# Side-chain substitutions in a minibinder against an MBL fold metallo-hydrolase

The target is an MBL fold metallo-hydrolase, or possibly one domain of it.

Target sequence: MGVNQKVTVFLPRSFPKGFKEDIRRLGGEVKEISGPSQIWDGFYSTGEMGSWIKEQSLVIHTPKGMVIITGCAHPGVVNIIRRAKETWRKEVLLVLGGFHLAWAGEREIKGIVSDFKRLGVRYAAPCHCSGDLARDAFRKVYGQNFIEVGVGKEIRIEELN

Starting minibinder: QEEERPPFPVFKAKKDGKELPPPTVIKLPNGATVRKILAGGVPVLAFEIPKKDGKTRKFIVASELDPEDARRLREQ

Predicted structure:
């Protein structure tokens, strides 16, 4: 029912075989990702980052820059941004997702926010799993370019900038 | 004989008998949408890309897997 019919799933190569077999049993197609890859016209993966279990982040190319969508960002959200900029050499319009800062102290968080600005990230949208302290710090620095994400939020990329 | 549901196939889930709230949606100028959702308890990115024939191209990007789920699935 639904997604398991004729659905292609792009996942890190290091995901367990059992997970991949479950997808196939439900009629899905598995495409493994190791290095930076194109998924679809304008849609890319950073490739595997971090240690076991490795993660990937989605990178969408737009005329105004890259939209980077992270999972948990255990490999480090700044490291993910750097990977994307080095790979595609484009400016960063938006970083959205988990930033893995729920347990980080104020000094570390301020450093991460500063790195975002240094890397030219125009909009930031940390999910609630990034922690309230981190979200408040990003909101303070990004102002109108901080995007509050949550239930029912719609982000129209065309309307940014 | 109710089998445990596979972790992947369900884009909508209930918790405590209620529908989960709608996810954040990212909309692109070409009409494509990206949603971060739970599929069988696993967070994934679901894509819908409109095509000229009125149909949509759909695919999934699985960014991460909870270490506990990964360990359990590896033992299969």
């Amino acid at each position: 029912m639904g997604v398991n019919q004729k659905v292609t799933v792009f996942l890190p190569r290091s995901f367990p075989k059992g997970f991949k077999e479950d997808i196939r049993r439900l009629g899905g197609e598995v495409k493994e990702i190791s290095g930076p890859s194109q998924i679809w016209d304008g849609f890319y993966s950073t490739g595997e980052m971090g240690s076991w279990i490795k993660e990937q982040s989605l990178v969408i190319h737009t005329p105004k820059g890259m939209v980077i969508i992270t999972g948990c960002a255990h490999p480090g959200v700044v490291n993910i941004i750097r990977r994307a900029k080095e790979t595609w050499r484009k400016e960063v319009l938006l970083v959205l997702g988990g930033f893995h800062l729920a347990w980080a102290g104020e000094r570390e968080i301020k450093g991460i926010v500063s790195d975002f600005k240094r890397l030219g990230v125009r909009y930031a949208a940390p999910c609630h799993c990034s922690g309230d302290l981190a979200r408040d710090a990003f909101r303070k620095v990004y102002g109108q370019n901080f995007i509050e994400v949550g239930v029912g939020k719609e982000i129209r990329i065309e309307e940014l900038n | 004989q109710e089998e445990e549901r596979p972790p992947f196939p369900v884009f909508k889930a209930k918790k405590d008998g209620k529908e989960l709230p709608p996810p954040t949606v990212i909309k692109l100028p070409n009409g494509a949408t990206v949603r971060k959702i739970l599929a069988g308890g696993v967070p994934v990115l679901a894509f819908e890309i409109p095509k000229k024939d009125g149909k949509t191209r759909k695919f999934i990007v699985a960014s991460e897997l909870d270490p506990e789920d990964a360990r359990r699935l590896r033992e299969q």

All structures and outcomes here are computational predictions, judged at the binding interface, rather than measurements.

## Round 1: Ala13→Glu and Arg57→Lys

With Ala13→Glu in a loop and Arg57→Lys in strand 4, the binder ranks about level with the starting design, which remains the baseline. Position 13 makes no steady target contact in either form. Lys57 rests against the target's Trp40 as arginine does, plausibly because both offer the ring a long aliphatic stem.

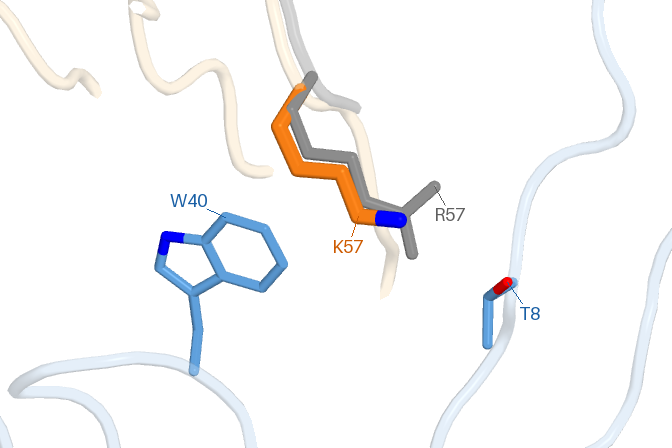
Arg57→Lys near target Thr8 and Trp40, with the old side chain gray, the new one orange and the target's residues blue. The close-ups each come from a single predicted structure, whose polar contacts are dashed; some don't hold up in repeat predictions, and the text doesn't count them.

## Round 2: Lys27→Arg and Ser63→Leu

Together, Lys27→Arg in strand 1 and Ser63→Leu in a loop are predicted to boost binding. Arg27 repeats lysine's contacts, including a salt bridge with target Glu154. Leu63 gives up serine's side-chain hydrogen bond to target Gln56, keeps the backbone one, and packs against Gln56 and Gly71. Elsewhere, binder Lys36 gains a hydrogen bond to the backbone of target Thr70.

Leucine's added packing is a likely contributor, though neither substitution is tested alone. Both enter the baseline.

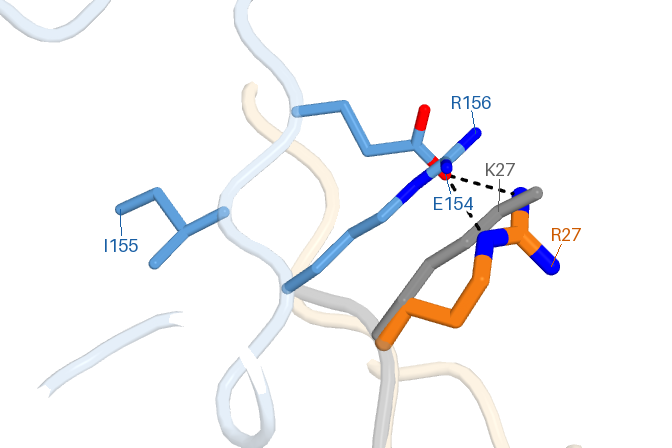
Lys27→Arg beside target Glu154, Ile155 and Arg156.

## Round 3: Pro22→Ser and Ile49→Phe

The variant carrying Pro22→Ser in a loop and Ile49→Phe in strand 3 ranks lower and is dropped. Pro22 nestles against target Val151 and Gly152 and forms a backbone hydrogen bond with the latter, whereas serine only grazes them. Phe49 keeps isoleucine's contacts with target Trp40 and Phe43. Proline's rigid ring may hold the loop in place, although a cost from the bulkier Phe49 cannot be excluded.

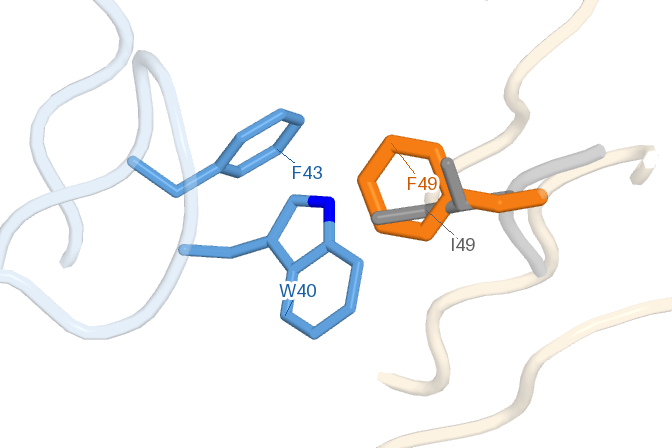
Ile49→Phe with target Trp40 and Phe43.

## Round 4: Val61→Asn and Leu65→Tyr

Combining Val61→Asn in strand 4 with Leu65→Tyr in the following loop is predicted to diminish binding sharply, so the baseline stands. Position 61 trades nonpolar contact with target Phe10 for a hydrogen bond to Gln56. Tyr65 keeps leucine's target partners, Phe15, Pro16 and Phe19, and adds Ile53, while binder Phe59 loses touch with target Ile39. A large, polar-tipped ring may fit this hydrophobic patch poorly, but the contacts alone do not explain so steep a fall.

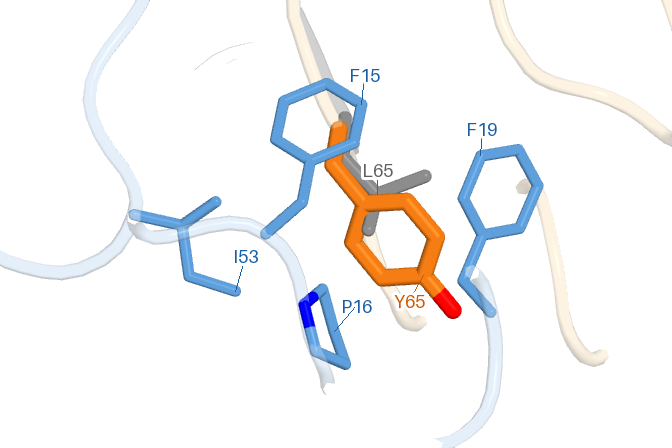
Leu65→Tyr among target Phe15, Pro16, Phe19 and Ile53.

## Round 5: Phe47→His and Arg57→Met

After Phe47→His in strand 3 and Arg57→Met in strand 4, the design ranks far lower, and neither is kept. In the baseline, Phe47 lies against target Phe43 and Leu58, and Arg57 against target Trp40. The variant cannot be placed reliably on the target, so its contacts are unknown. Polar histidine may be unwelcome on a nonpolar surface, or the charge lost at position 57 may matter.

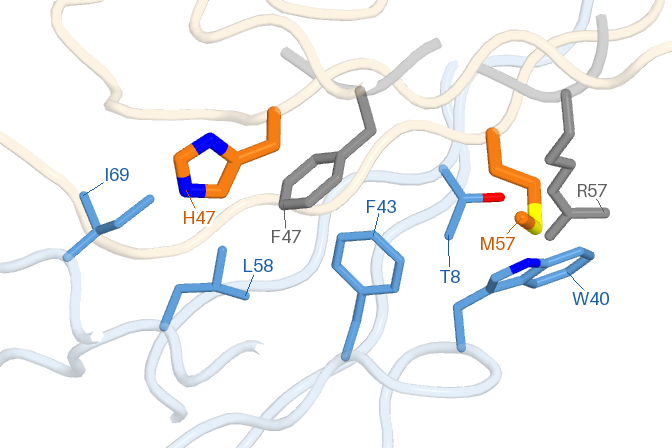
Arg57→Met and Phe47→His, with the variant laid onto the earlier design's pose, near target Trp40, Phe43 and Leu58.

## Round 6: Leu45→Val and Leu63→Gln

Leu45→Val in strand 3 and the loop substitution Leu63→Gln leave the ranking essentially unchanged, and the baseline stays. The shorter Val45 still reaches target Leu58 and Ile69. Gln63 retains contact with target Gly71 and hydrogen-bonds through its side chain to the backbones of Gln56 and Ile69. These bonds may make up for leucine's packing, but several contacts shift elsewhere and blur the comparison.

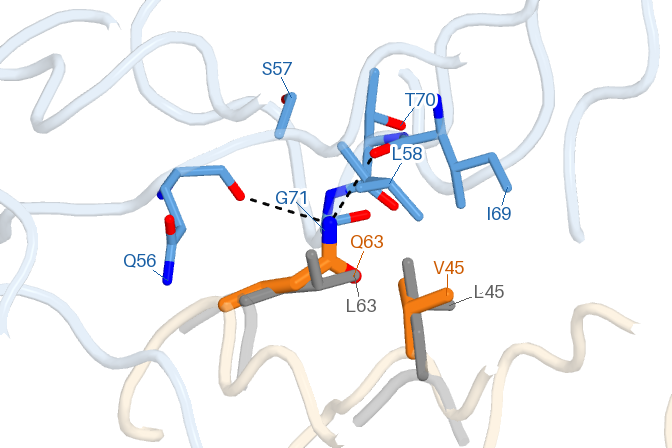
Leu63→Gln and Leu45→Val with target Gln56, Leu58, Ile69 and Gly71.

## Round 7: Pro7→Leu and Pro23→Met

Two loop substitutions, Pro7→Leu and Pro23→Met, make little difference to predicted binding and are not retained. Both prolines merely brush the target. Leu7 finds no stable partner, while Met23 forms backbone hydrogen bonds with target Val151 and Gly152. Removing proline frees a backbone NH for bonding but also loosens the chain, and the two effects may cancel.

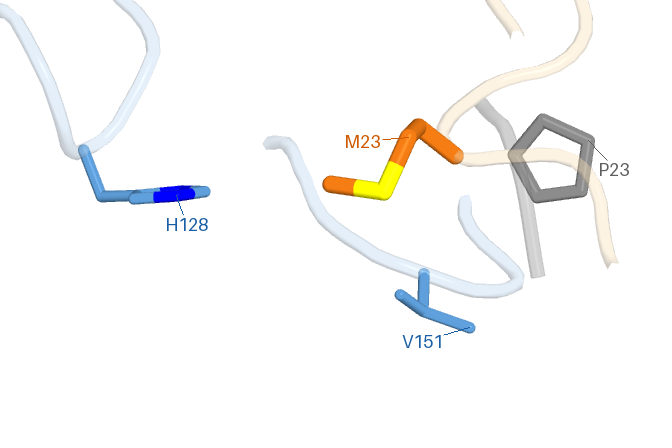
Pro23→Met near target His128 and Val151.

## Round 8: Val34→Thr and Leu65→Phe

Pairing Val34→Thr in strand 2 with Leu65→Phe in the loop gives a design that ranks lower and is set aside. Position 34 has only glancing target contact either way. Phe65, like tyrosine earlier, adds target Ile53 to Phe15, Pro16 and Phe19, and binder Lys36 loses its bond to target Thr70.

Both aromatic replacements at 65 accompany a decline despite reaching further. This suggests that leucine's shape suits the patch better, although each comes with a second substitution.

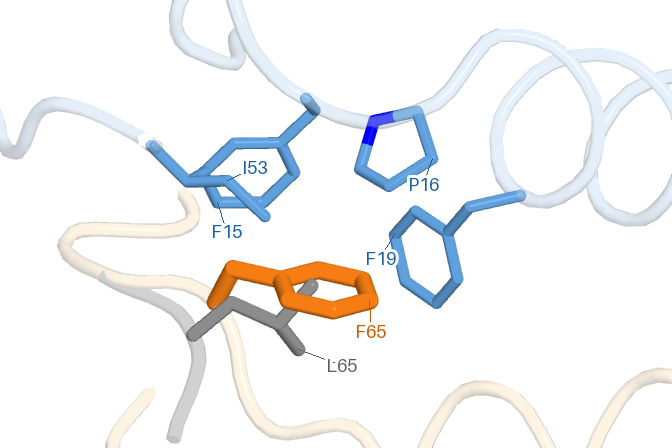
Leu65→Phe among target Phe15, Pro16, Phe19 and Ile53.

## Round 9: Glu3→Asp and Leu73→Thr

With Glu3→Asp near the N-terminus and Leu73→Thr in the helix, the ranking holds steady and the baseline is unchanged. Neither acidic residue at position 3 engages the target consistently. Leu73 touches target Pro16 and Phe19, and the smaller, more polar threonine lets go of both. Binder Pro9 gains contact with target Val7, which might compensate, or Leu73 may simply contribute little.

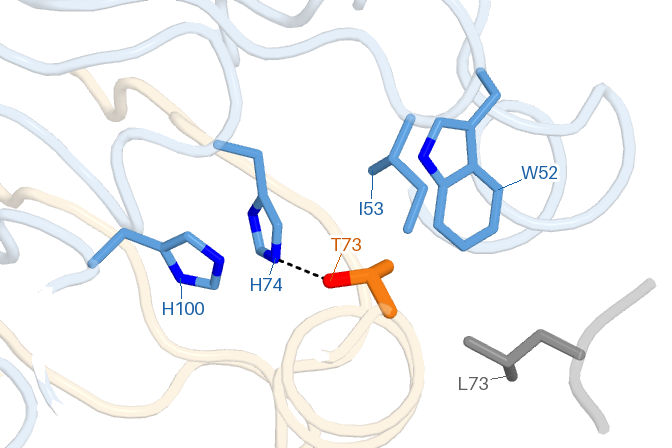
Leu73→Thr, with the old binder laid onto the new pose, alongside target Trp52, Ile53, His74 and His100.

## Round 10: Val25→Ala and Arg57→Lys

Val25→Ala in strand 1, together with Arg57→Lys in strand 4, ranks on a par with the baseline and is not adopted. Position 25 holds target Lys153 and Ile155 through backbone hydrogen bonds, which alanine preserves. That probably explains why trimming the side chain is tolerated. Lys57 again maintains the contact with target Trp40.

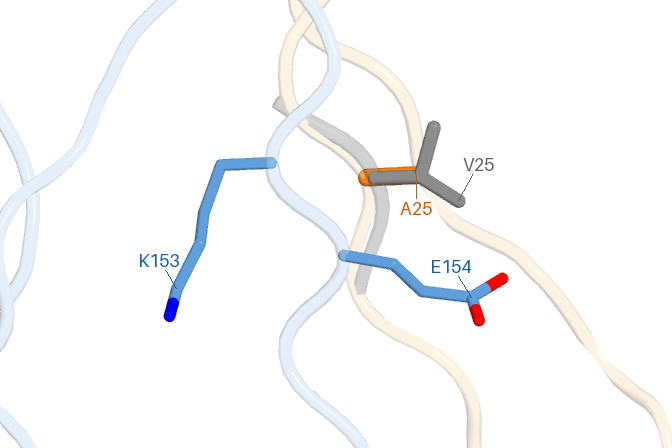
Val25→Ala beside target Lys153 and Glu154.

## Round 11: Arg27→Ile and Glu64→Lys

Arg27→Ile in strand 1 and Glu64→Lys in a loop have no clear net effect on predicted binding, so neither is carried forward. Ile27 loses the salt bridge to target Glu154 but also removes a positive charge from beside target Arg156, while packing and backbone bonds persist. Lys64 ends a like-charge pairing with target Glu55, yet gives up contact with Gly71 and a hydrogen bond to the Cys72 backbone. Each position seems to shed a benefit along with a liability.

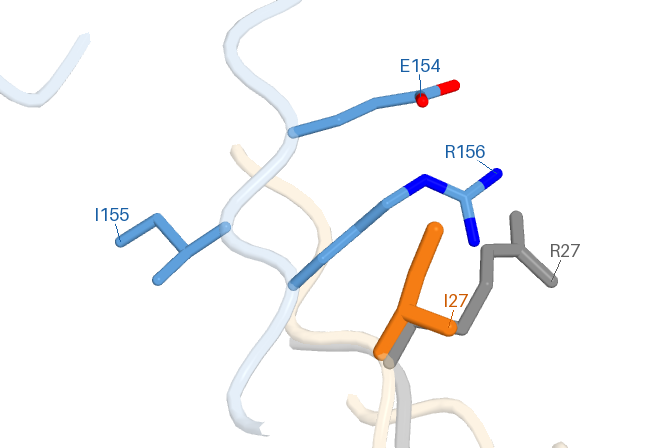
Arg27→Ile with target Glu154, Ile155 and Arg156.

## Round 12: Val10→Ile and Arg27→Ile

When the loop substitution Val10→Ile accompanies Arg27→Ile, the design ranks about the same, leaving the baseline in place. Position 10 has no lasting target contact, which gives a cleaner view of position 27. Isoleucine there still lies against target Glu154 and Arg156 and keeps its backbone bonds to Ile155 and Ile157. The salt bridge therefore appears dispensable.

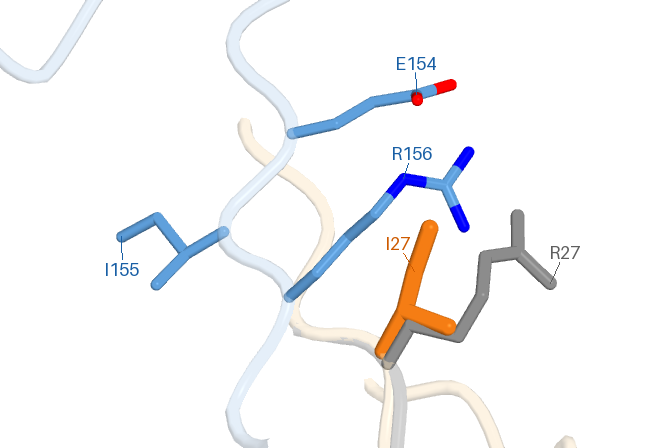
Arg27→Ile alongside target Glu154, Ile155 and Arg156.

## Round 13: Leu65→Asp and Ala70→Val

Introducing Leu65→Asp in the loop and Ala70→Val in the helix is predicted to diminish binding, and both are discarded. Asp65 still meets target Phe15 and Pro16 but no longer reaches Phe19. Val70 loses alanine's contact with target Ile53, and the bond from binder Lys36 to target Thr70 disappears. A carboxylate is costly to strip of water against a hydrophobic patch, making Asp65 a plausible cause.

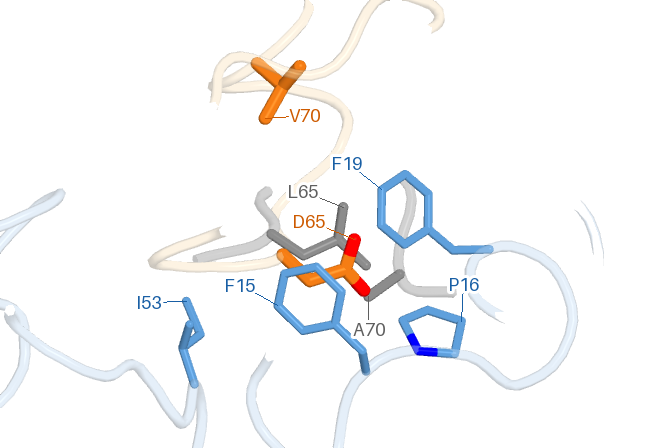
Leu65→Asp and Ala70→Val near target Phe15, Pro16, Phe19 and Ile53.

## Round 14: Phe47→Leu and Leu73→Phe

With Phe47→Leu in strand 3 and Leu73→Phe in the helix, the binder ranks higher, and both join the baseline. Each position keeps its target partners: Phe43 and Leu58 for Leu47, and Pro16 and Phe19 for Phe73. Binder Val34 now settles against target Leu58 and Ile69, binder Leu63 reaches target Ser57, and the charge of binder Glu64 no longer sits close to that of target Glu55.

Aromatic rings pack well against proline and other rings, while a smaller residue at 47 may let the sheet seat more closely. Either could account for the gain.

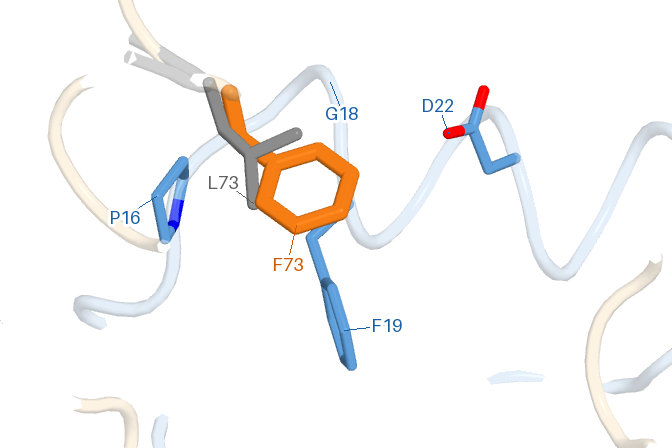
Leu73→Phe with target Pro16, Gly18, Phe19 and Asp22.

## Round 15: Val61→Ser and Ala70→Tyr

Val61→Ser in strand 4 and Ala70→Tyr in the helix roughly tie with the new baseline and are left out. Val61 now only skims the target, whereas serine hydrogen-bonds to its Gln56. Tyr70 exchanges target Ile53 for Pro16 and Phe19, and bonds to the Phe19 backbone. The contacts do not reveal why these additions bring no advantage.

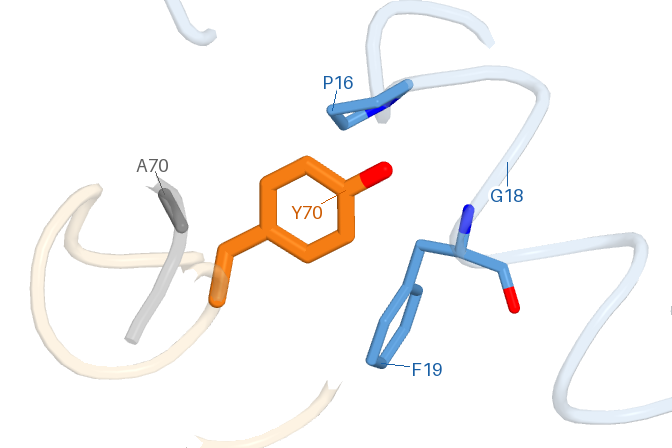
Ala70→Tyr, with the old binder laid onto the new pose, near target Pro16, Gly18 and Phe19.

## Round 16: Glu4→Leu and Phe59→Tyr

Following Glu4→Leu in the N-terminal loop and Phe59→Tyr in strand 4, predicted binding hardly moves, and the baseline holds. Position 4 has no steady partner in either form. Tyr59 keeps phenylalanine's contacts with target Thr8, Phe10 and Trp40 and adds Ile39. The shared ring probably does the work, with little help from the hydroxyl.

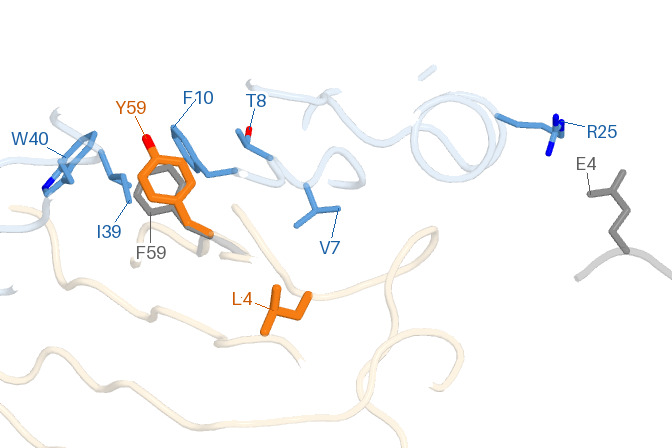
Phe59→Tyr and Glu4→Leu, shown with target Thr8, Phe10, Ile39 and Trp40.

## Round 17: Glu4→Asp and Ala70→Phe

A variant with Glu4→Asp in the loop and Ala70→Phe in the helix ranks neither clearly higher nor lower, and is not kept. Asp4 also lacks a steady target contact. Phe70 retains target Ile53 and extends to Pro16. As with tyrosine, position 70 seems to have room for a ring without profiting from it.

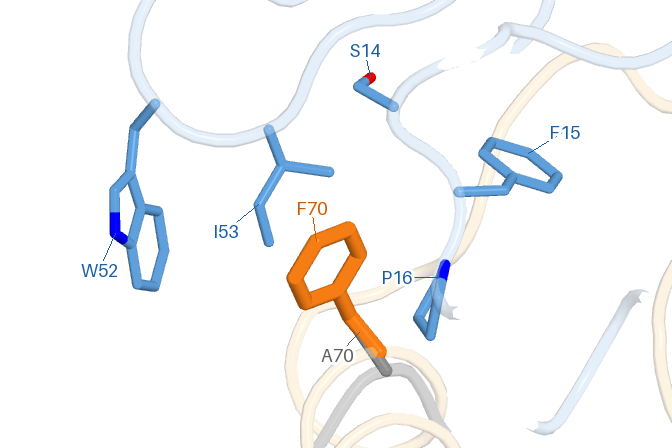
Ala70→Phe near target Phe15, Pro16, Trp52 and Ile53.

## The resulting design

The best design comes from round 14 and carries Lys27→Arg, Phe47→Leu, Ser63→Leu and Leu73→Phe. It ranks far higher than the start, and its interface is predicted with confidence.

Final minibinder: QEEERPPFPVFKAKKDGKELPPPTVIRLPNGATVRKILAGGVPVLALEIPKKDGKTRKFIVALELDPEDARRFREQ

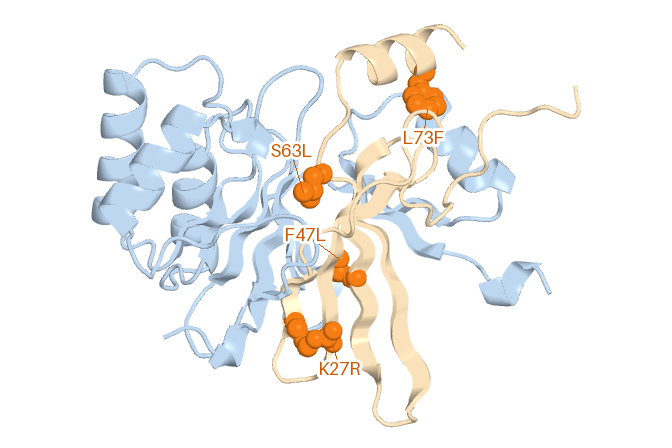
The whole final complex, with the target pale blue, the binder pale orange and side chains that differ from the start as orange spheres.

## What this target wants from a binder

The predictions favor backbone pairing surrounded by hydrophobic packing. Binder positions 22, 25 and 27 bond to the target backbone from Gly152 to Ile157, while 60, 62 and 63 bond to target Thr8, Phe10 and Gln56. Proline looks preferable at 22, but alanine is tolerated at 25 and isoleucine at 27.

Against target Trp40, Phe43, Leu58 and Ile69, the favored designs present leucine or valine at 45, leucine at 47, isoleucine at 49, arginine or lysine at 57, and an aromatic ring at 59. Leucine or glutamine suits 63. For the patch around target Pro16 and Phe19, the preferred combination is binder Leu65 and Phe73.

The predictions disfavor aromatic or acidic residues at 65, His47 paired with Met57, and Ser22 paired with Phe49. Enlarging position 70 or altering loop residues that lack target contacts brings no computed gain. Because every substitution is tested in a pair, these preferences for single positions remain inferences.